# Reviewing a minibinder for NusG

The binder covered a surface of the transcription antiterminator NusG, from Hyphomicrobiales, where strands, loops and a helix presented aliphatic and aromatic side chains alongside several arginines. All structures and outcomes here were predicted by a model, and none was measured.

Target sequence: MQSVNRPSFRNGMTAKQGERWYVVQTLARREAGVLLQLQAQRFRAFLPRMTRTVRHARKLRNAPAAVFPGYLFVTLDLQRERWRSINGTYGAAGLIMGAELPLPVPRGVVETLLDYVDESGMCRFDRDLVEGQSVRVMAGPFANAIGRLVRLDGNGRVRVLLDIMGGEVPANLARSALQAV

Starting minibinder: DLEEDIKELVESVKNGKISEKAIKLFLVLIAPAIYGPEAVDYFREKVKKGDPEEILEELIEEYEKKK

In silico complex, binder last:
Amino acid sequence: MQSVNRPSFRNGMTAKQGERWYVVQTLARREAGVLLQLQAQRFRAFLPRMTRTVRHARKLRNAPAAVFPGYLFVTLDLQRERWRSINGTYGAAGLIMGAELPLPVPRGVVETLLDYVDESGMCRFDRDLVEGQSVRVMAGPFANAIGRLVRLDGNGRVRVLLDIMGGEVPANLARSALQAV
Amino acid sequence: DLEEDIKELVESVKNGKISEKAIKLFLVLIAPAIYGPEAVDYFREKVKKGDPEEILEELIEEYEKKK
Repeated sequence: MQSVNRPSFRNGMTAKQGERWYVVQTLARREAGVLLQLQAQRFRAFLPRMTRTVRHARKLRNAPAAVFPGYLFVTLDLQRERWRSINGTYGAAGLIMGAELPLPVPRGVVETLLDYVDESGMCRFDRDLVEGQSVRVMAGPFANAIGRLVRLDGNGRVRVLLDIMGGEVPANLARSALQAV
Repeated sequence: DLEEDIKELVESVKNGKISEKAIKLFLVLIAPAIYGPEAVDYFREKVKKGDPEEILEELIEEYEKKK
């Protein structure tokens, strides 16, 4: 599937005056199709995707995958747009609702995701990690521990030296478990 | 601002205006804004087992640390 995120994507995906971001739930594996249908209806929509390493036919391959499977974002002014047409879009289960209106995404959430989007339209979460950098463990038994990144592995694993009780403890962690400090 | 909107979300939860399923989804959506996008898988599993209000408070506390 060709990327639907084009050059200058960031500038075109800023919520305008009176708009908020909302969530569209899709049927399984219909995210890209729903995105295209919403764009054809002239809605401004964002499907965050990332590259994942998968095994296929005994080979490692990089393939696009939705960051939030079954969901994508749309920016809407509920007072000016016929947003209910989204609920009738082929492949869409509908907007995620609050009581009577679509539930708005907290401000800053989609904007932060857009900051990770590269030129190809993919979210890149690994570009801020370099060897020698101080990192914090975000999750798991070592949560909040501080360490130094020793080696980046191309397979999504990272070797770190954690500072635990004044000693250095080597650990191999998933890149997803680390945050630059 | 993100903190204000999260607090409004919590109040809507307490008032019964938002389904538990929507709350759990929004927790997973918010986590990348605080922890980075790779935290999505962790919080997806966390919301299956944990109390959504406690997870929201954790997110608010971590956001305050990053300000």

At the start, binder helix 1 lay against target P106 and R107, helix 2 stretched from target L103 across I96 and F68, and helix 3 reached target Y116 and F125. Every change below was made to the binder.

## 1. Positions 29 and 44

Changing L to Y at position 29 and R to Y at position 44 was predicted to diminish binding greatly. L29 in helix 2 had rested on target F68 and F73, while R44 in helix 3 had hydrogen-bonded to the backbone of target V67. The variant had no reliable pose. Crowding at 29 or loss of the hydrogen bond could have been responsible.

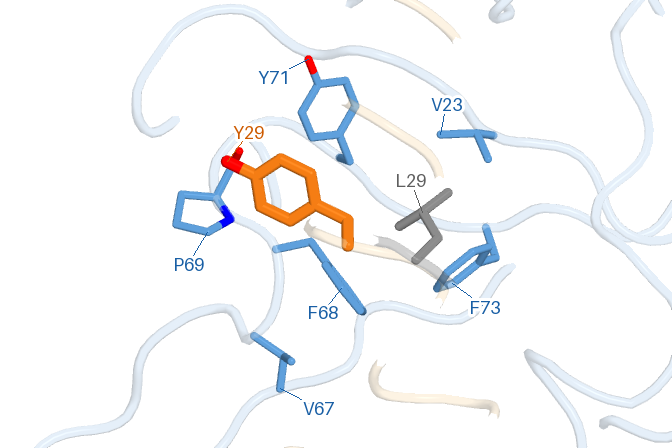
L to Y at 29, overlaid on the earlier pose near target F68, Y71 and F73, with the old side chain gray, the new one orange and target residues blue. Only one of the repeated predictions is pictured each time, with dashes for its possible hydrogen bonds; a bond that most other predictions lack is treated as absent in the text.

## 2. Position 29

With L to Q at position 29 alone, the design was predicted to bind far worse. The model again could not place it confidently. Glutamine is near leucine in size, but its polar amide probably suited target F68 and F73 poorly.

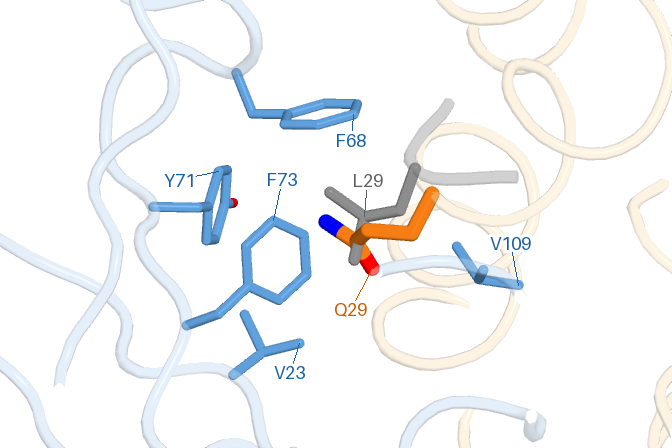
L to Q at 29, near target F68, Y71 and F73.

## 3. Position 35

Y to I at position 35 made binding much less likely, by the model. Y35 in helix 2 had leaned on target M138, whereas isoleucine found no lasting partner. The pose moved, and binder V40 left target F68. The shorter, branched side chain may have lacked the ring's reach.

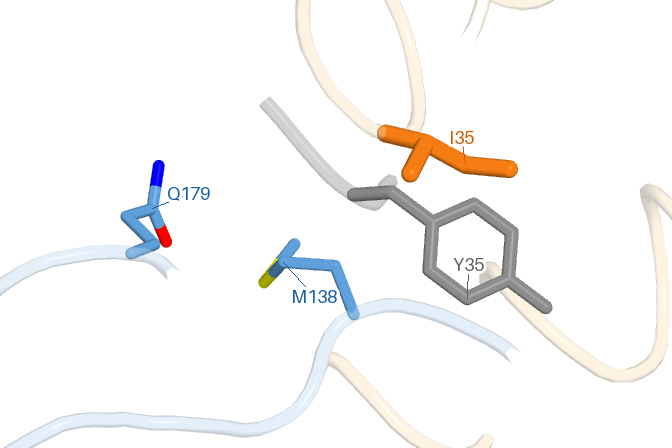
Y to I at 35, with target M138 and Q179.

## 4. Positions 1 and 38

The variant with D to S at position 1 and E to D at position 38 was predicted to bind far worse. Either residue at the N-terminus only grazed target R107. In helix 3, E38 had lain against target F125, R175 and S176, and D38 held none of these. The shortening was the likelier cause, though it was not tested alone.

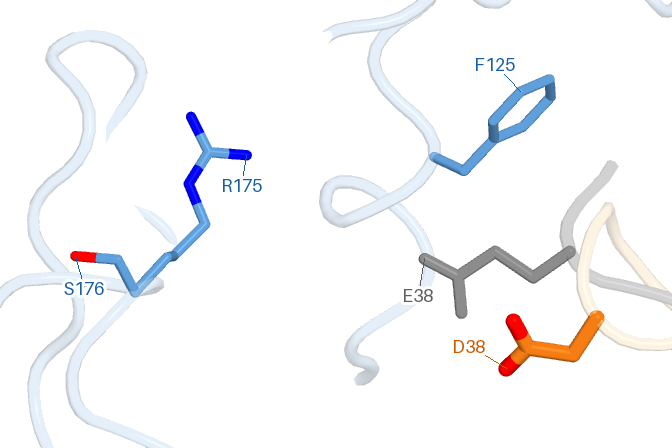
E to D at 38, near target F125, R175 and S176.

## 5. Positions 2 and 6

Together, L to F at position 2 and I to M at position 6 were predicted to boost binding, and this variant became the running best. In helix 1, L2 had only brushed target P106, R107 and V109, but F2 settled against P106 and V109. M6 kept isoleucine's contact with target P106. Aromatic rings pack well on proline, which could explain the gain, although neither change was isolated.

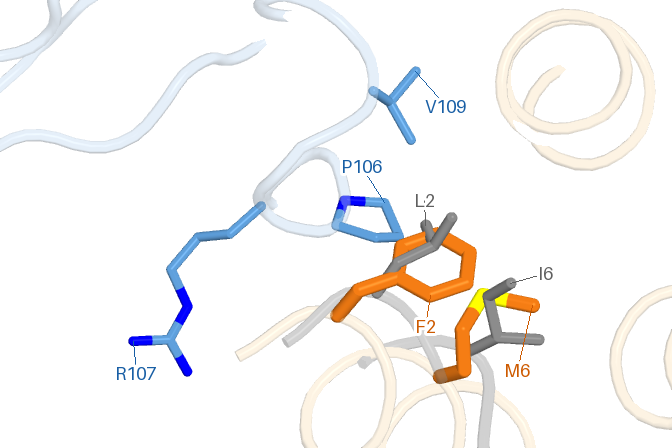
L to F at 2 and I to M at 6, beside target P106, R107 and V109.

## 6. Position 9

The model judged binding far less likely after L to V at position 9. In the running best, L9 in helix 1 only skimmed target L103, and V9 had no stable contact. The pose shifted, separating binder F26 from target V23 and I96, and binder Y35 from target M138. Leucine may have mattered mainly by supporting the binder's helices.

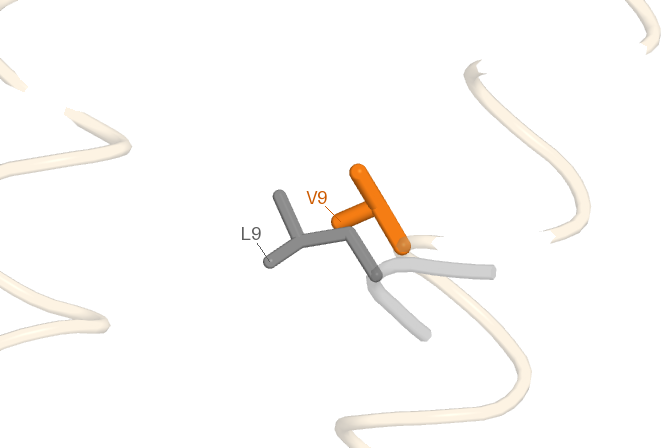
L to V at 9, with the old binder overlaid on the new pose and no target residue near enough to draw.

## 7. Positions 2 and 5

F to R at position 2, with D to N at position 5, was predicted to diminish binding sharply. F2 had covered target P106 and V109. D5 had formed salt bridges with target R20 and R107 and a hydrogen bond to the R107 backbone. No dependable pose emerged. Adding a positive charge and removing a negative one beside these arginines could both have hurt.

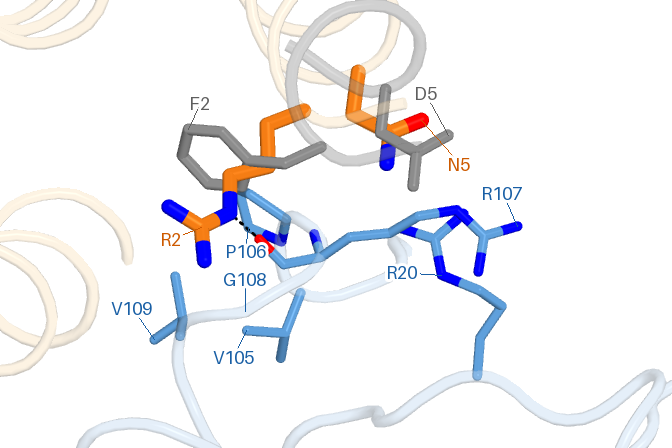
F to R at 2 and D to N at 5, near target R20, P106, R107 and V109.

## 8. Position 38

E to V at position 38 left predicted binding about the same, and was not kept. In the running best, E38 lay against target S176 and A177, while V38 met target M138, A139 and A177. The charge therefore seemed dispensable. Unlike the earlier aspartate, valine found nonpolar contacts that may have compensated.

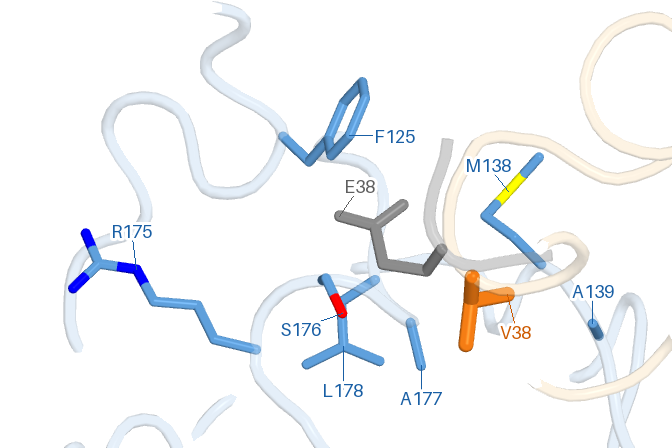
E to V at 38, among target M138, A139, S176 and A177.

## 9. Position 21

After K to L at position 21, the design was predicted to bind far worse. K21 in helix 2 had made only glancing contact with target Q25 and Y71, yet the variant could not be placed with confidence. Such light contacts did not explain so large a loss.

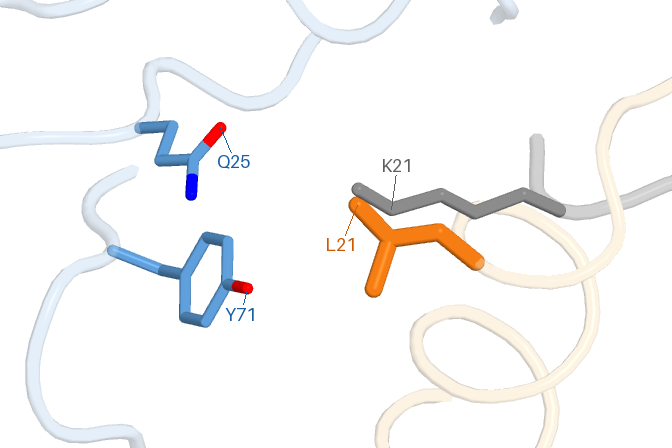
K to L at 21, near target Q25 and Y71.

## 10. Position 41

D to K at position 41 was predicted to diminish binding. D41 in helix 3 had formed a salt bridge with target R52, but lysine made no steady contact and was probably repelled. The pose changed, and binder V28, Y35 and P37 lost target F68, M138 and Y116, respectively.

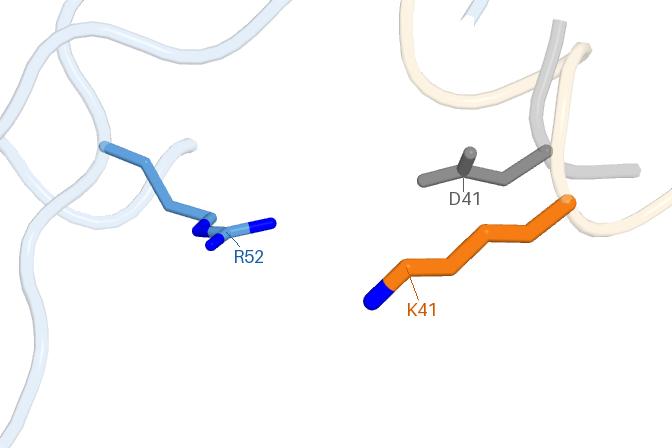
D to K at 41, beside target R52.

## 11. Position 34

I to V at position 34 was predicted to boost binding, and joined F2 and M6 in the running best. I34 in helix 2 had only grazed target Q179, and V34 had no consistent target contact. The contacts offered no clear reason for the gain.

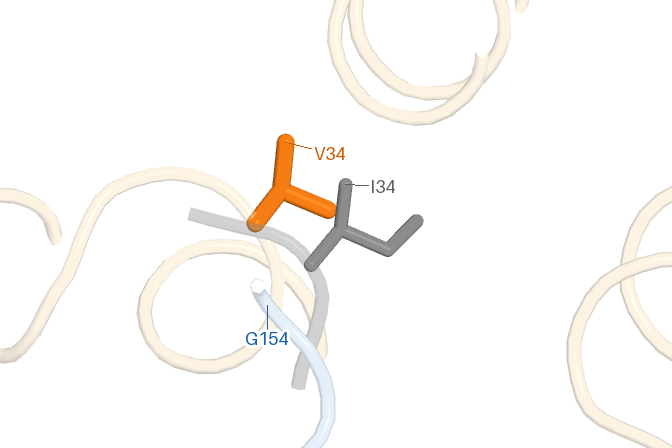
I to V at 34, with target G154.

## 12. Positions 25 and 32

With L to P at position 25 and P to F at position 32, the design was about as likely to bind, by the model, and the running best stood. Both positions lay in helix 2. P25 kept leucine's contacts with target Y71 and I96. P32 had touched target L113, and F32 also reached target F68, T112, Y116 and F125. However, binder F26 lost target P106 and binder I30 lost target V109, perhaps offsetting the gain.

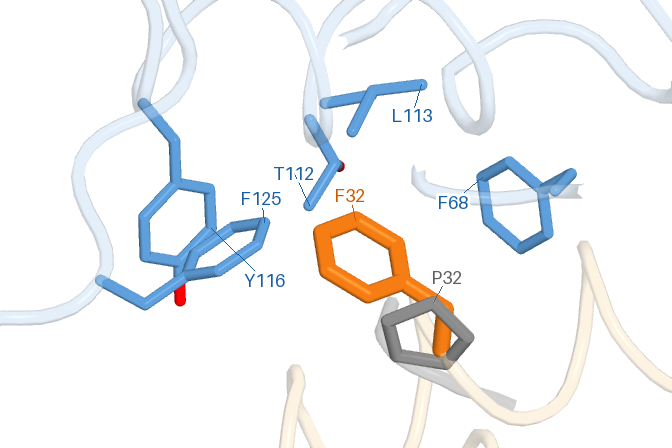
P to F at 32, among target F68, T112, L113, Y116 and F125.

## 13. Positions 22 and 26

A to D at position 22, combined with F to L at position 26, was predicted to bind far worse. In helix 2, F26 had nestled among target V23, I96 and L103 through P106, whereas L26 retained only L103. A22 had brushed target I96 and M97, and D22 pressed a charge against nonpolar I96. Either change could have done the damage.

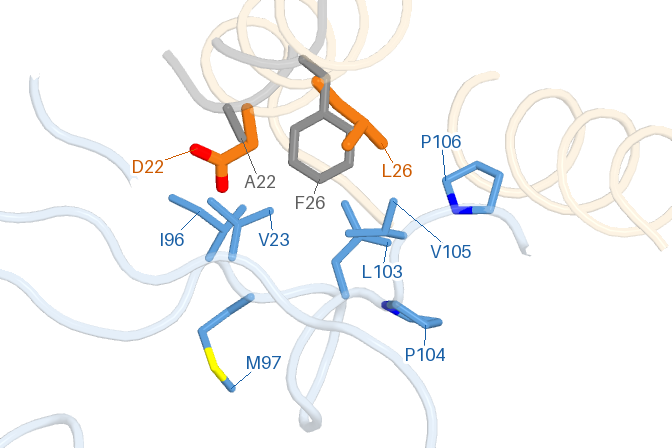
A to D at 22 and F to L at 26, near target V23, I96, M97 and L103 through P106.

## 14. Positions 28 and 40

The model made binding far less likely with V to Y at position 28 and V to N at position 40. The valines, in helices 2 and 3, had both rested on target F68. Y28 still did, but N40 lost steady contact. Extra bulk, added polarity or both may have spoiled the fit around that ring.

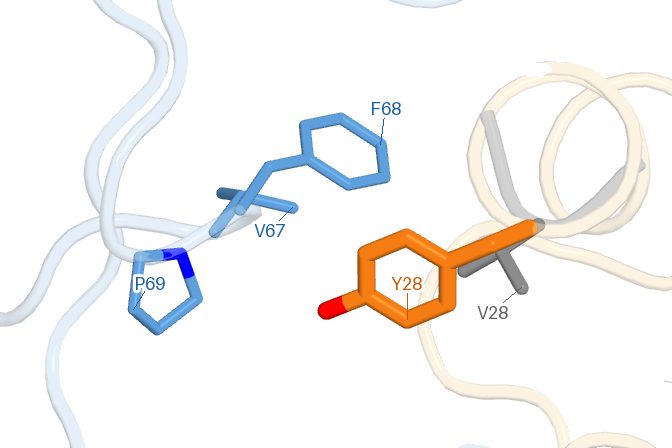
V to Y at 28 near target V67, F68 and P69, with the old binder overlaid on the new pose.

## 15. Positions 32 and 66

P to F at position 32, with K to Q at position 66, left predicted binding essentially unchanged, and neither was kept. Position 66 in helix 4 had no steady target contact either way. F32 again extended from target L113 to F68, T112, Y116 and F125. Binder K21 gained a hydrogen bond to target Q25 and binder L25 met target V23, but binder F26 lost target I96 and binder I30 again lost target V109. The larger ring apparently traded one set of contacts for another.

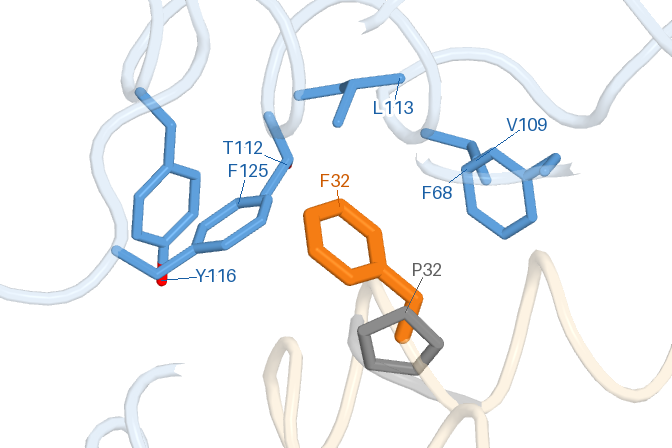
P to F at 32 near target F68, L113, Y116 and F125, with the old binder overlaid on the new pose.

## What this target wants

The best design came from variant 11 and carried F2, M6 and V34. It was predicted to bind better than the start, with a confidently modelled interface.

Final minibinder: DFEEDMKELVESVKNGKISEKAIKLFLVLIAPAVYGPEAVDYFREKVKKGDPEEILEELIEEYEKKK

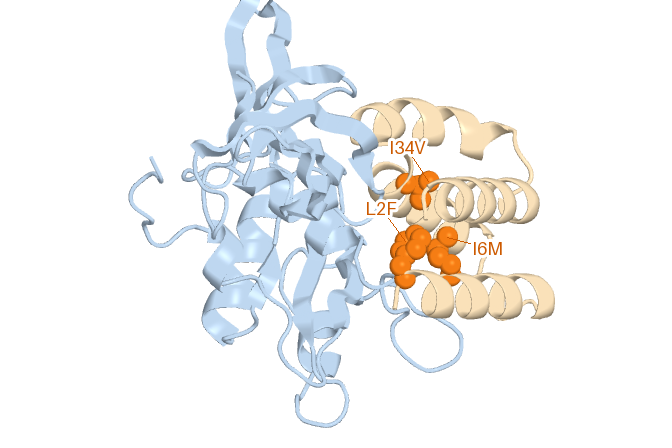
The final complex, with the target pale blue, the binder pale orange and side chains differing from the start as orange spheres.

The predictions favored a nonpolar core centered on helix 2: aromatic F26 among target V23, I96 and L103 through P106, and aliphatic L29 on target F68 and F73, with compact V28 and V40 also on F68. In helix 1, they favored the pair F2 and M6 over target P106, with acidic E4 and D5 facing target R107 and D5 also reaching R20. Binder R44 held the target V67 backbone.

The predictions also favored keeping binder L9, K21, Y35 and D41, and using valine at 34. Valine at 38 and phenylalanine at 32 were tolerated without evident benefit. The model argued against polar side chains around target F68, positive charge facing the target's arginines, and shrinking F26, although several of these warnings came from paired changes.